Client: What is the target, and where does the binder sit on it?

Consultant: It is a putative DNA-binding helix-turn-helix protein from Rhodospirillales, possibly one domain of it. The binder, a nanobody, covers a site formed mainly by a helix near the target's N-terminus, the helices near its C-terminus and the adjoining loops. All structures and binding effects here are computed, not measured, and may be mistaken.

Client: These are the sequences, each numbered sequentially from its first residue, with no antibody numbering scheme.

Target: MTRDRDPDNLKAIGARLRAARLALGLTQKDLYEPLGVKAATWNHWESGKRLPDPLVMVKLKEMHGITIDWIYAGDASSLPFSLAKAVLQAAS

Starting nanobody: QVQLVETGGGLVQAGGSLRLSCVASGGLSGYFAVGWFRQAPGKERDFVAGIFLVRNATYYQDSVKGRFTISRDNAKNTVYLQMNSLKPEDTAVYYCKAVKLTLESPSFAISVWGRGTLVTVSS

The predicted pose of the binder on its target:
Amino acid sequence: MTRDRDPDNLKAIGARLRAARLALGLTQKDLYEPLGVKAATWNHWESGKRLPDPLVMVKLKEMHGITIDWIYAGDASSLPFSLAKAVLQAAS
Amino acid sequence: QVQLVETGGGLVQAGGSLRLSCVASGGLSGYFAVGWFRQAPGKERDFVAGIFLVRNATYYQDSVKGRFTISRDNAKNTVYLQMNSLKPEDTAVYYCKAVKLTLESPSFAISVWGRGTLVTVSS
């Protein structure tokens, strides 16, 4: 599976990362600082310019419950209810 | 942009059932989720149930869990809300909403609403 090189797939991954962060009410700094990631790198992930580092995404899951299946595949089956509801209520 | 049309509302006695349909003209390509919301007179719109279009993960508000089922027919571009064991407190206008992710606004999502369908549950 070579999804990491498809620009549309990278934008979808970045959009889901951004969606999860905003649904939790967090700034980028609230995430990239404790995760040891530079601000520019985090912004490249959310904008779909680069694939998020999977090991950082594992730590994100541990910290906030944002599942890897959501980030990389858009699969909400294991998202916590509060996060899934916040994503569904967005822009209302 | 997609247009959503809800059908299936009406008057029903408590304990009865209704099935609502949300038909997405133009299809749901590019959308990641559809939700049902309801608005009782004098109240804000409340979440009822949602379905995520990848693998059809479903979520329900506690007050409807076990009574309502959200489902989808991809061929018809339709999302359903099966409502069983209806109570007078379920009386509301029911709206469907489709949600698409965006990187181009302060909000992470763009949503489209249907016009709503009235459900009245009499005691």

The starting design is our baseline, and each step changes one binder residue. Would S105→Q, in CDR3, likely compromise the binder's hold on the target?

Consultant: Unlikely; the predicted hold tightens, and Q105 joins the baseline. Both serine and glutamine hydrogen-bond to the target's R18 through their backbone. The longer side chain finds no new partner, so the contacts do not explain the gain.

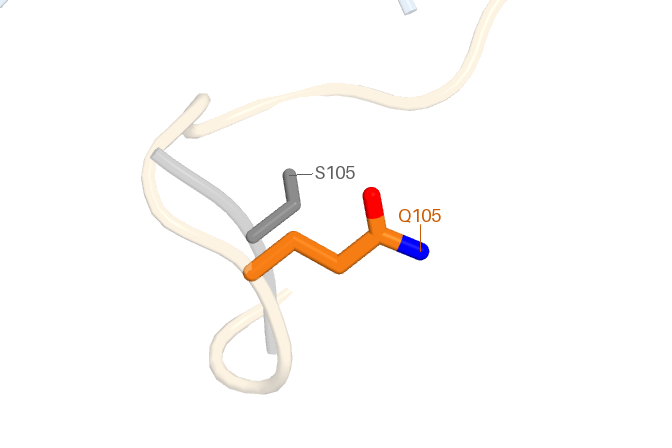
S105→Q, with no target residue near enough to draw; close-ups show the old side chain in gray, the new one in orange and target residues in blue. The close-ups each come from a single predicted structure, whose polar contacts are dashed; the text follows the consensus of the predictions, so the two can differ.

Client: Does R55→G, in CDR2, compromise recognition of the target?

Consultant: Yes, predicted recognition suffers, so R55 stays. The arginine lies against the target's D75 and forms a salt bridge with it, while glycine makes no lasting contact. The binder's F47 also loses touch with the target's F81. Either loss could contribute.

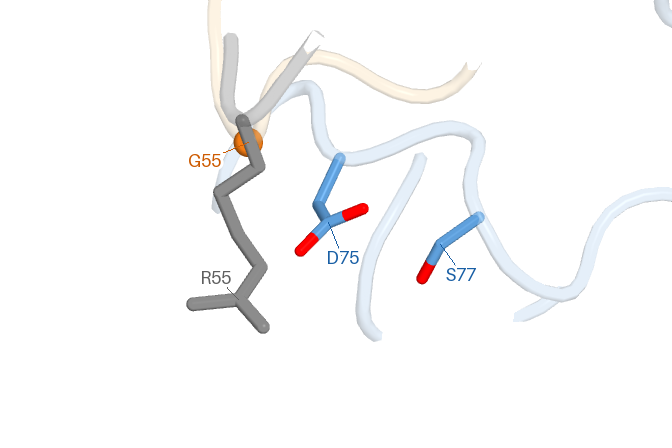
R55→G beside the target's D75 and S77.

Client: State how F108→T, in CDR3, alters the interaction between binder and target.

Consultant: The modelled interaction is diminished, and F108 is retained. Its ring nestles among the target's A19, L22, A23, V87 and A90, a nonpolar patch spanning both ends of the chain. Threonine reaches only R18 and L22. The binder's S107 also loses its backbone hydrogen bond to R18, although its A33 gains contact with the target's L88. A short, polar side chain probably leaves the patch underfilled.

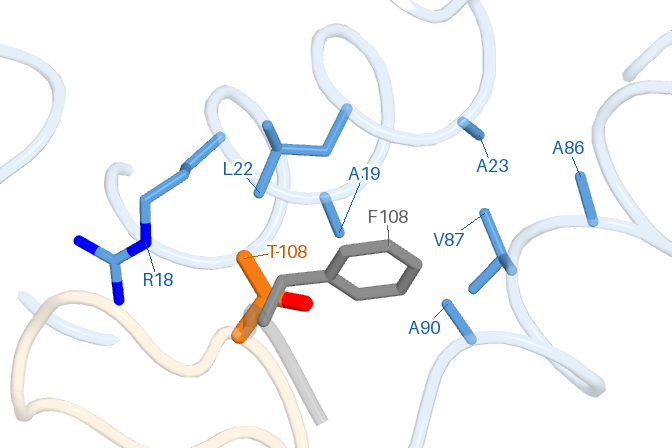
F108→T among the target's R18, A19, L22, A23, V87 and A90.

Client: Would Y59→F, in CDR2, likely weaken the hold?

Consultant: Unlikely; the hold is predicted to tighten, and F59 enters the baseline alongside Q105. Tyrosine hydrogen-bonds to the backbone of the target's A76 and L79 and leans on F81 and A84. Phenylalanine gives up those bonds but rests against all the same residues, while the binder's A33 picks up the target's L88. Burying a hydroxyl costs it its contact with water, so a plain ring may suit this largely nonpolar spot better.

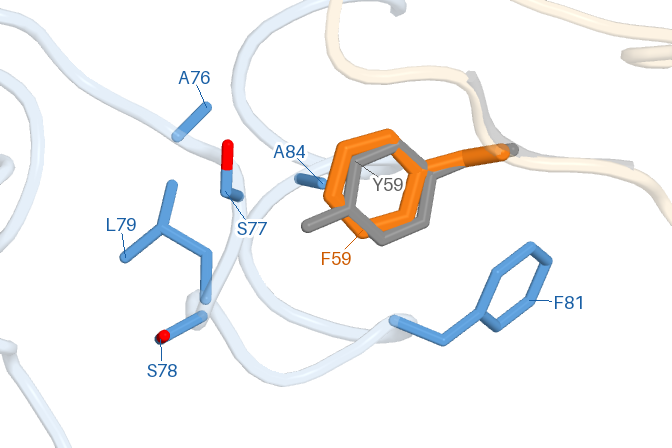
Y59→F with the target's A76, L79, F81 and A84.

Client: Does K97→D, in CDR3, compromise recognition?

Consultant: Yes, predicted recognition is severely compromised, and the baseline keeps K97. Lysine donates hydrogen bonds to the backbone of the target's L88, Q89 and A90, where the last helix ends. Aspartate only grazes L88, and the binder's A33 loses its contact there. A helix end exposes carbonyl oxygens that welcome a positive donor, so a short, negative side chain is probably mismatched in both reach and charge.

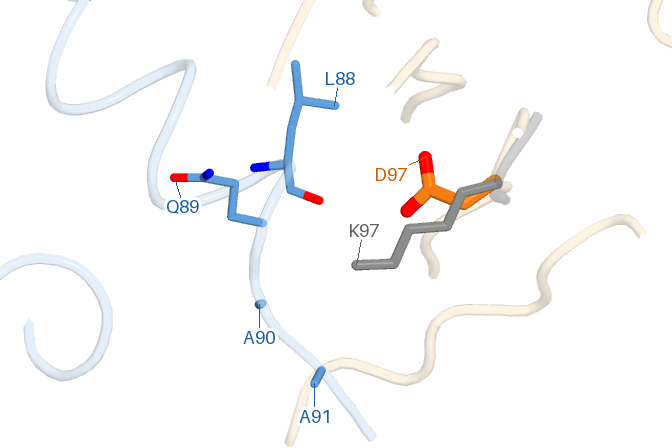
K97→D near the target's L88, Q89, A90 and A91.

Client: How does F52→L, in CDR2, alter the interaction?

Consultant: The predicted interaction is greatly diminished, so F52 remains. The phenylalanine sits in a hydrophobic hollow lined by the target's W70, A76, A84, V87 and L88. With leucine, the binder cannot be placed reliably, so there are no new contacts to describe. The hollow may need the breadth of an aromatic ring.

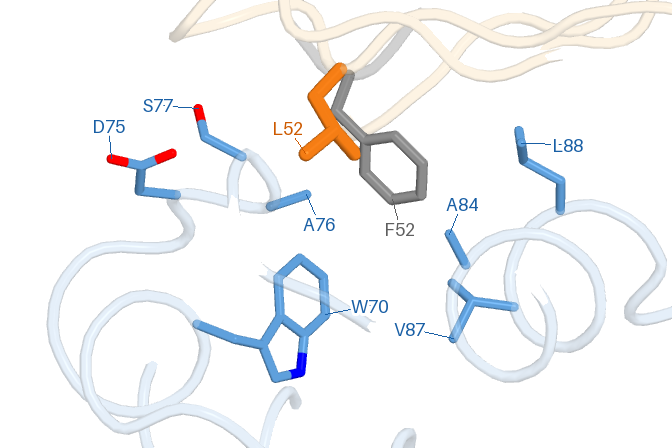
F52→L, with the variant laid onto the earlier design's pose, among the target's W70, A76, A84, V87 and L88.

Client: Would V99→L, in CDR3, be likely to loosen the binder's grip?

Consultant: Unlikely; the modelled grip tightens, and the baseline now carries Q105, F59 and L99. Valine only brushes the target's V87 and L88, whereas leucine settles against L88. The binder's A33 no longer touches that residue. The extra reach plausibly closes a gap between nonpolar surfaces.

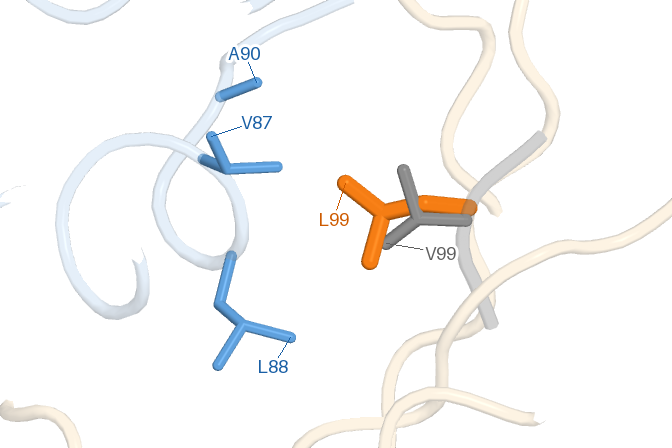
V99→L beside the target's V87, L88 and A90.

Client: Does S111→A, in CDR3, impair recognition?

Consultant: No, predicted recognition is essentially unaffected, and the baseline keeps S111. Serine hydrogen-bonds to the target's terminal S92, while alanine only skims A90 and S92. The binder's K97 regains a bond to the backbone of the target's Q89, absent in the current baseline. That may compensate, or a bond to a chain end may be worth little.

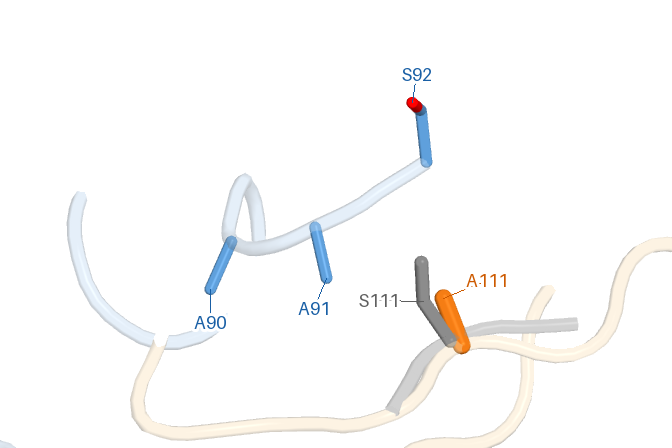
S111→A near the target's A90, A91 and S92.

Client: State what K97→R does to the interaction.

Consultant: It leaves the computed interaction about the same, so K97 stays. Arginine reproduces lysine's hydrogen bonds to the backbone of the target's L88 and A90, and the binder's F47 gains contact with Q89. Set beside the aspartate result, this suggests that a long, positive donor is what counts, and either residue can supply it.

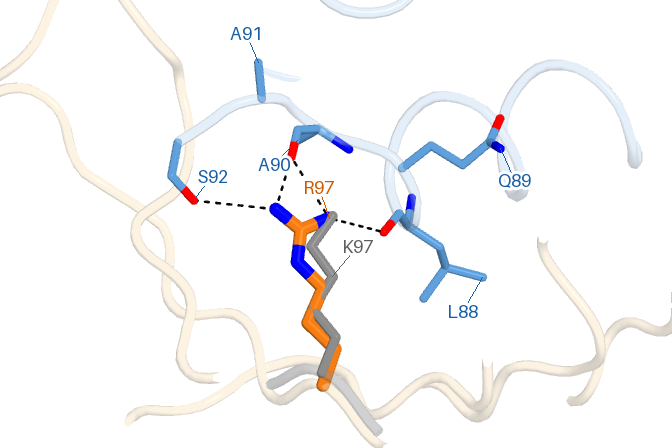
K97→R with the target's L88, Q89, A90, A91 and S92.

Client: Would F108→L likely compromise the hold?

Consultant: Unlikely; the predicted hold stays about level, and F108 is kept. Leucine covers the same patch of the target, A19, L22, A23, V87 and A90, though the binder's L103 loses contact with the target's K11. Given the threonine result, this position seems to need nonpolar bulk, but not necessarily a ring.

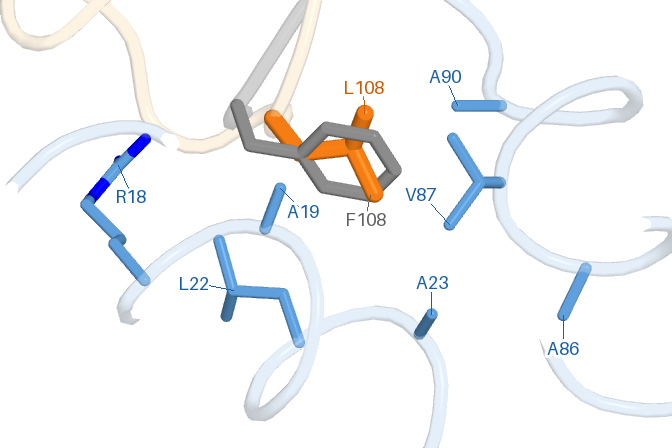
F108→L among the target's A19, L22, A23, V87 and A90.

Client: Does V54→H, in CDR2, compromise recognition?

Consultant: No, modelled recognition is much the same, and V54 remains. Both side chains lie against the target's G74 and D75, and histidine adds a hydrogen bond to the backbone of A73. That bond may merely replace one to water, bringing no net benefit.

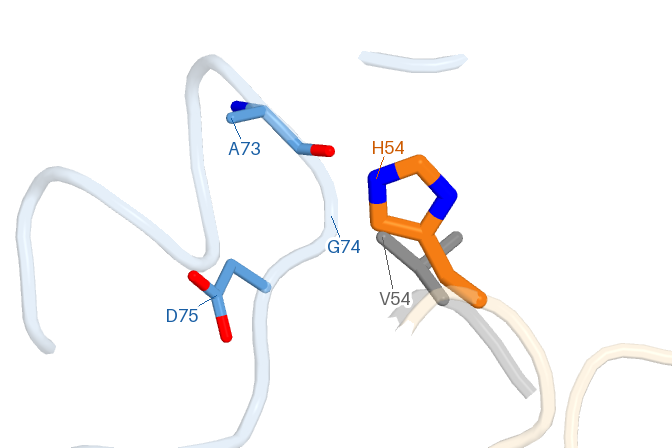
V54→H beside the target's A73, G74 and D75.

Client: How does A57→V, in CDR2, affect the interaction?

Consultant: It leaves the predicted interaction practically unaltered, so the baseline keeps A57. Alanine and valine both touch the target's A76 and S77. There appears to be room for the branched side chain, but it reaches no new residue.

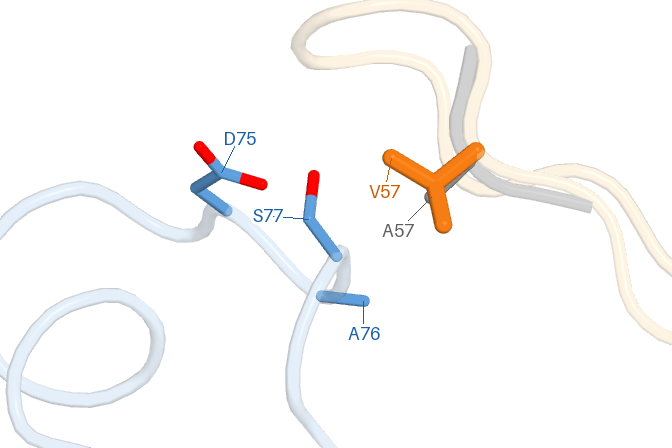
A57→V near the target's D75, A76 and S77.

Client: Would Q105→H likely weaken the binder's hold?

Consultant: Unlikely; the hold is expected to stay about the same, and Q105 is retained. Histidine keeps the backbone hydrogen bond to the target's R18 and adds a contact with S92, to no evident advantage. Serine makes that backbone bond too, so why the larger residues fare better remains unclear.

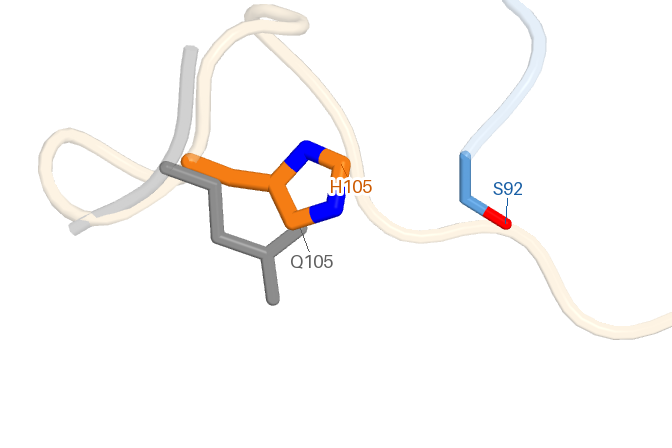
Q105→H with the target's S92.

Client: Does F52→V compromise recognition?

Consultant: Yes, predicted recognition falls sharply, and F52 stays. As with leucine, no trustworthy bound arrangement emerges to compare with the ring's fit against the target's W70, A76, A84, V87 and L88. Both replacements are hydrophobic, so size and shape probably matter here as well as a nonpolar surface.

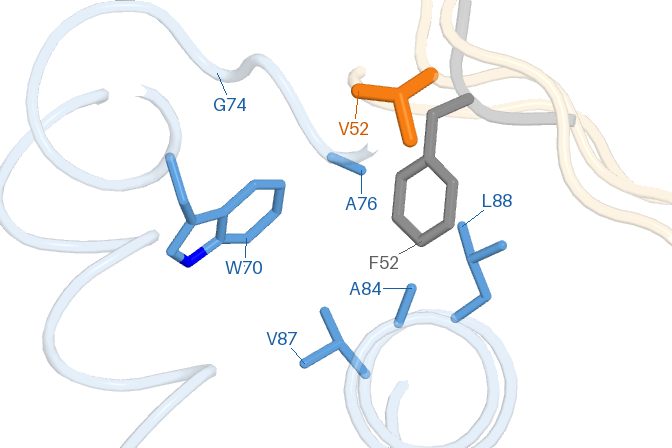
F52→V among the target's W70, A76, A84, V87 and L88.

Client: State how R55→G alters the interaction on the present baseline, which has gained F59 and L99 since that change first came up.

Consultant: This time the predicted interaction is about unchanged, and R55 is kept. Glycine again gives up the contact and salt bridge with the target's D75. Now, however, the binder's F47 stays on the target's F81, and its K97 gains a bond to the backbone of Q89. Improved packing elsewhere may make the salt bridge dispensable, though that is an inference.

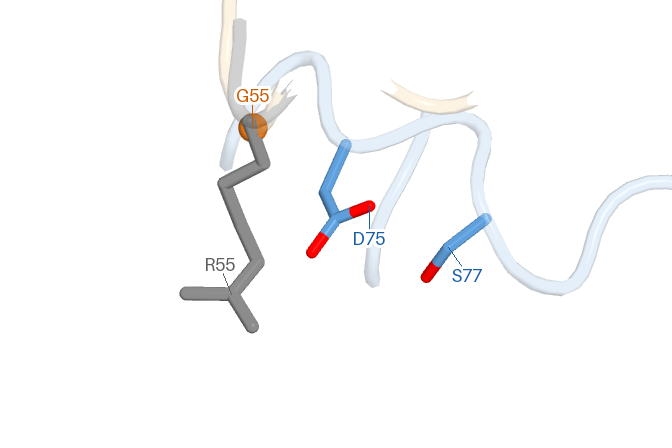
R55→G on the later baseline, beside the target's D75 and S77.

Client: Would F108→Y be likely to loosen the hold?

Consultant: Unlikely; the computed hold is about as firm as before, and F108 remains. Tyrosine keeps the contacts with the target's A19, L22, V87 and A90, loses A23, and hydrogen-bonds to the backbone of A86 and V87. Those bonds may just repay the cost of burying the hydroxyl. Like leucine, it seems large enough to fill the patch.

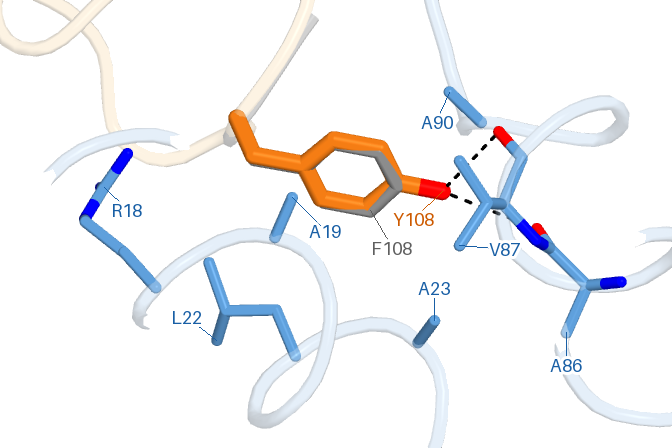
F108→Y among the target's A19, L22, A23, A86, V87 and A90.

Client: Does A57→S impair recognition?

Consultant: No, predicted recognition is effectively unchanged, so A57 stays. Serine keeps alanine's contacts with the target's A76 and S77 and adds hydrogen bonds to the backbone and side chain of S77. Water probably serves those groups about as well.

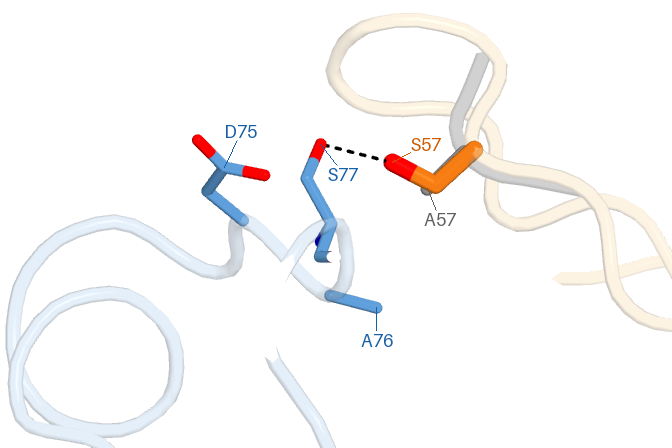
A57→S near the target's D75, A76 and S77.

Client: Which design comes out best overall?

Consultant: The one carrying S105→Q, Y59→F and V99→L. It is predicted to bind far better than the starting nanobody, and its interface is modelled with confidence.

Final nanobody: QVQLVETGGGLVQAGGSLRLSCVASGGLSGYFAVGWFRQAPGKERDFVAGIFLVRNATFYQDSVKGRFTISRDNAKNTVYLQMNSLKPEDTAVYYCKALKLTLEQPSFAISVWGRGTLVTVSS

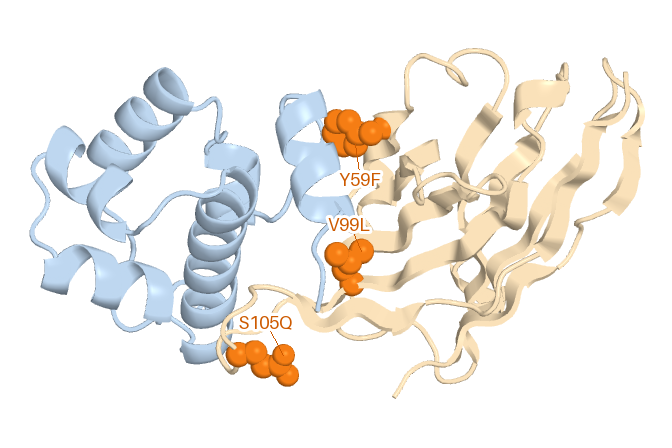
The final complex, with the target in pale blue, the binder in pale orange and the side chains that differ from the start as orange spheres.

Client: What does this target want from a binder?

Consultant: The predictions favor well-fitted nonpolar side chains. They want the binder's F52 in the hollow beside the target's W70, phenylalanine over tyrosine at 59, and leucine over valine at 99, against the target's L88. Binder position 108 needs bulk, with phenylalanine, leucine or tyrosine all serving. The binder's F32, F37, F47, L101 and L103 also line the interface, but no step varies them.

On the polar side, they favor lysine or arginine at binder position 97, facing the backbone at the end of the target's last helix. Glutamine or histidine suits 105, in a CDR3 stretch whose backbone holds the target's R18. The binder's R55 salt bridge appears to matter in one background but not another, and positions 54, 57 and 111 tolerate the replacements tried.

The changes to avoid are a smaller aliphatic residue at 52, aspartate at 97 and threonine at 108. Extra hydrogen bonds at 54, 57 or 108 bring no predicted gain.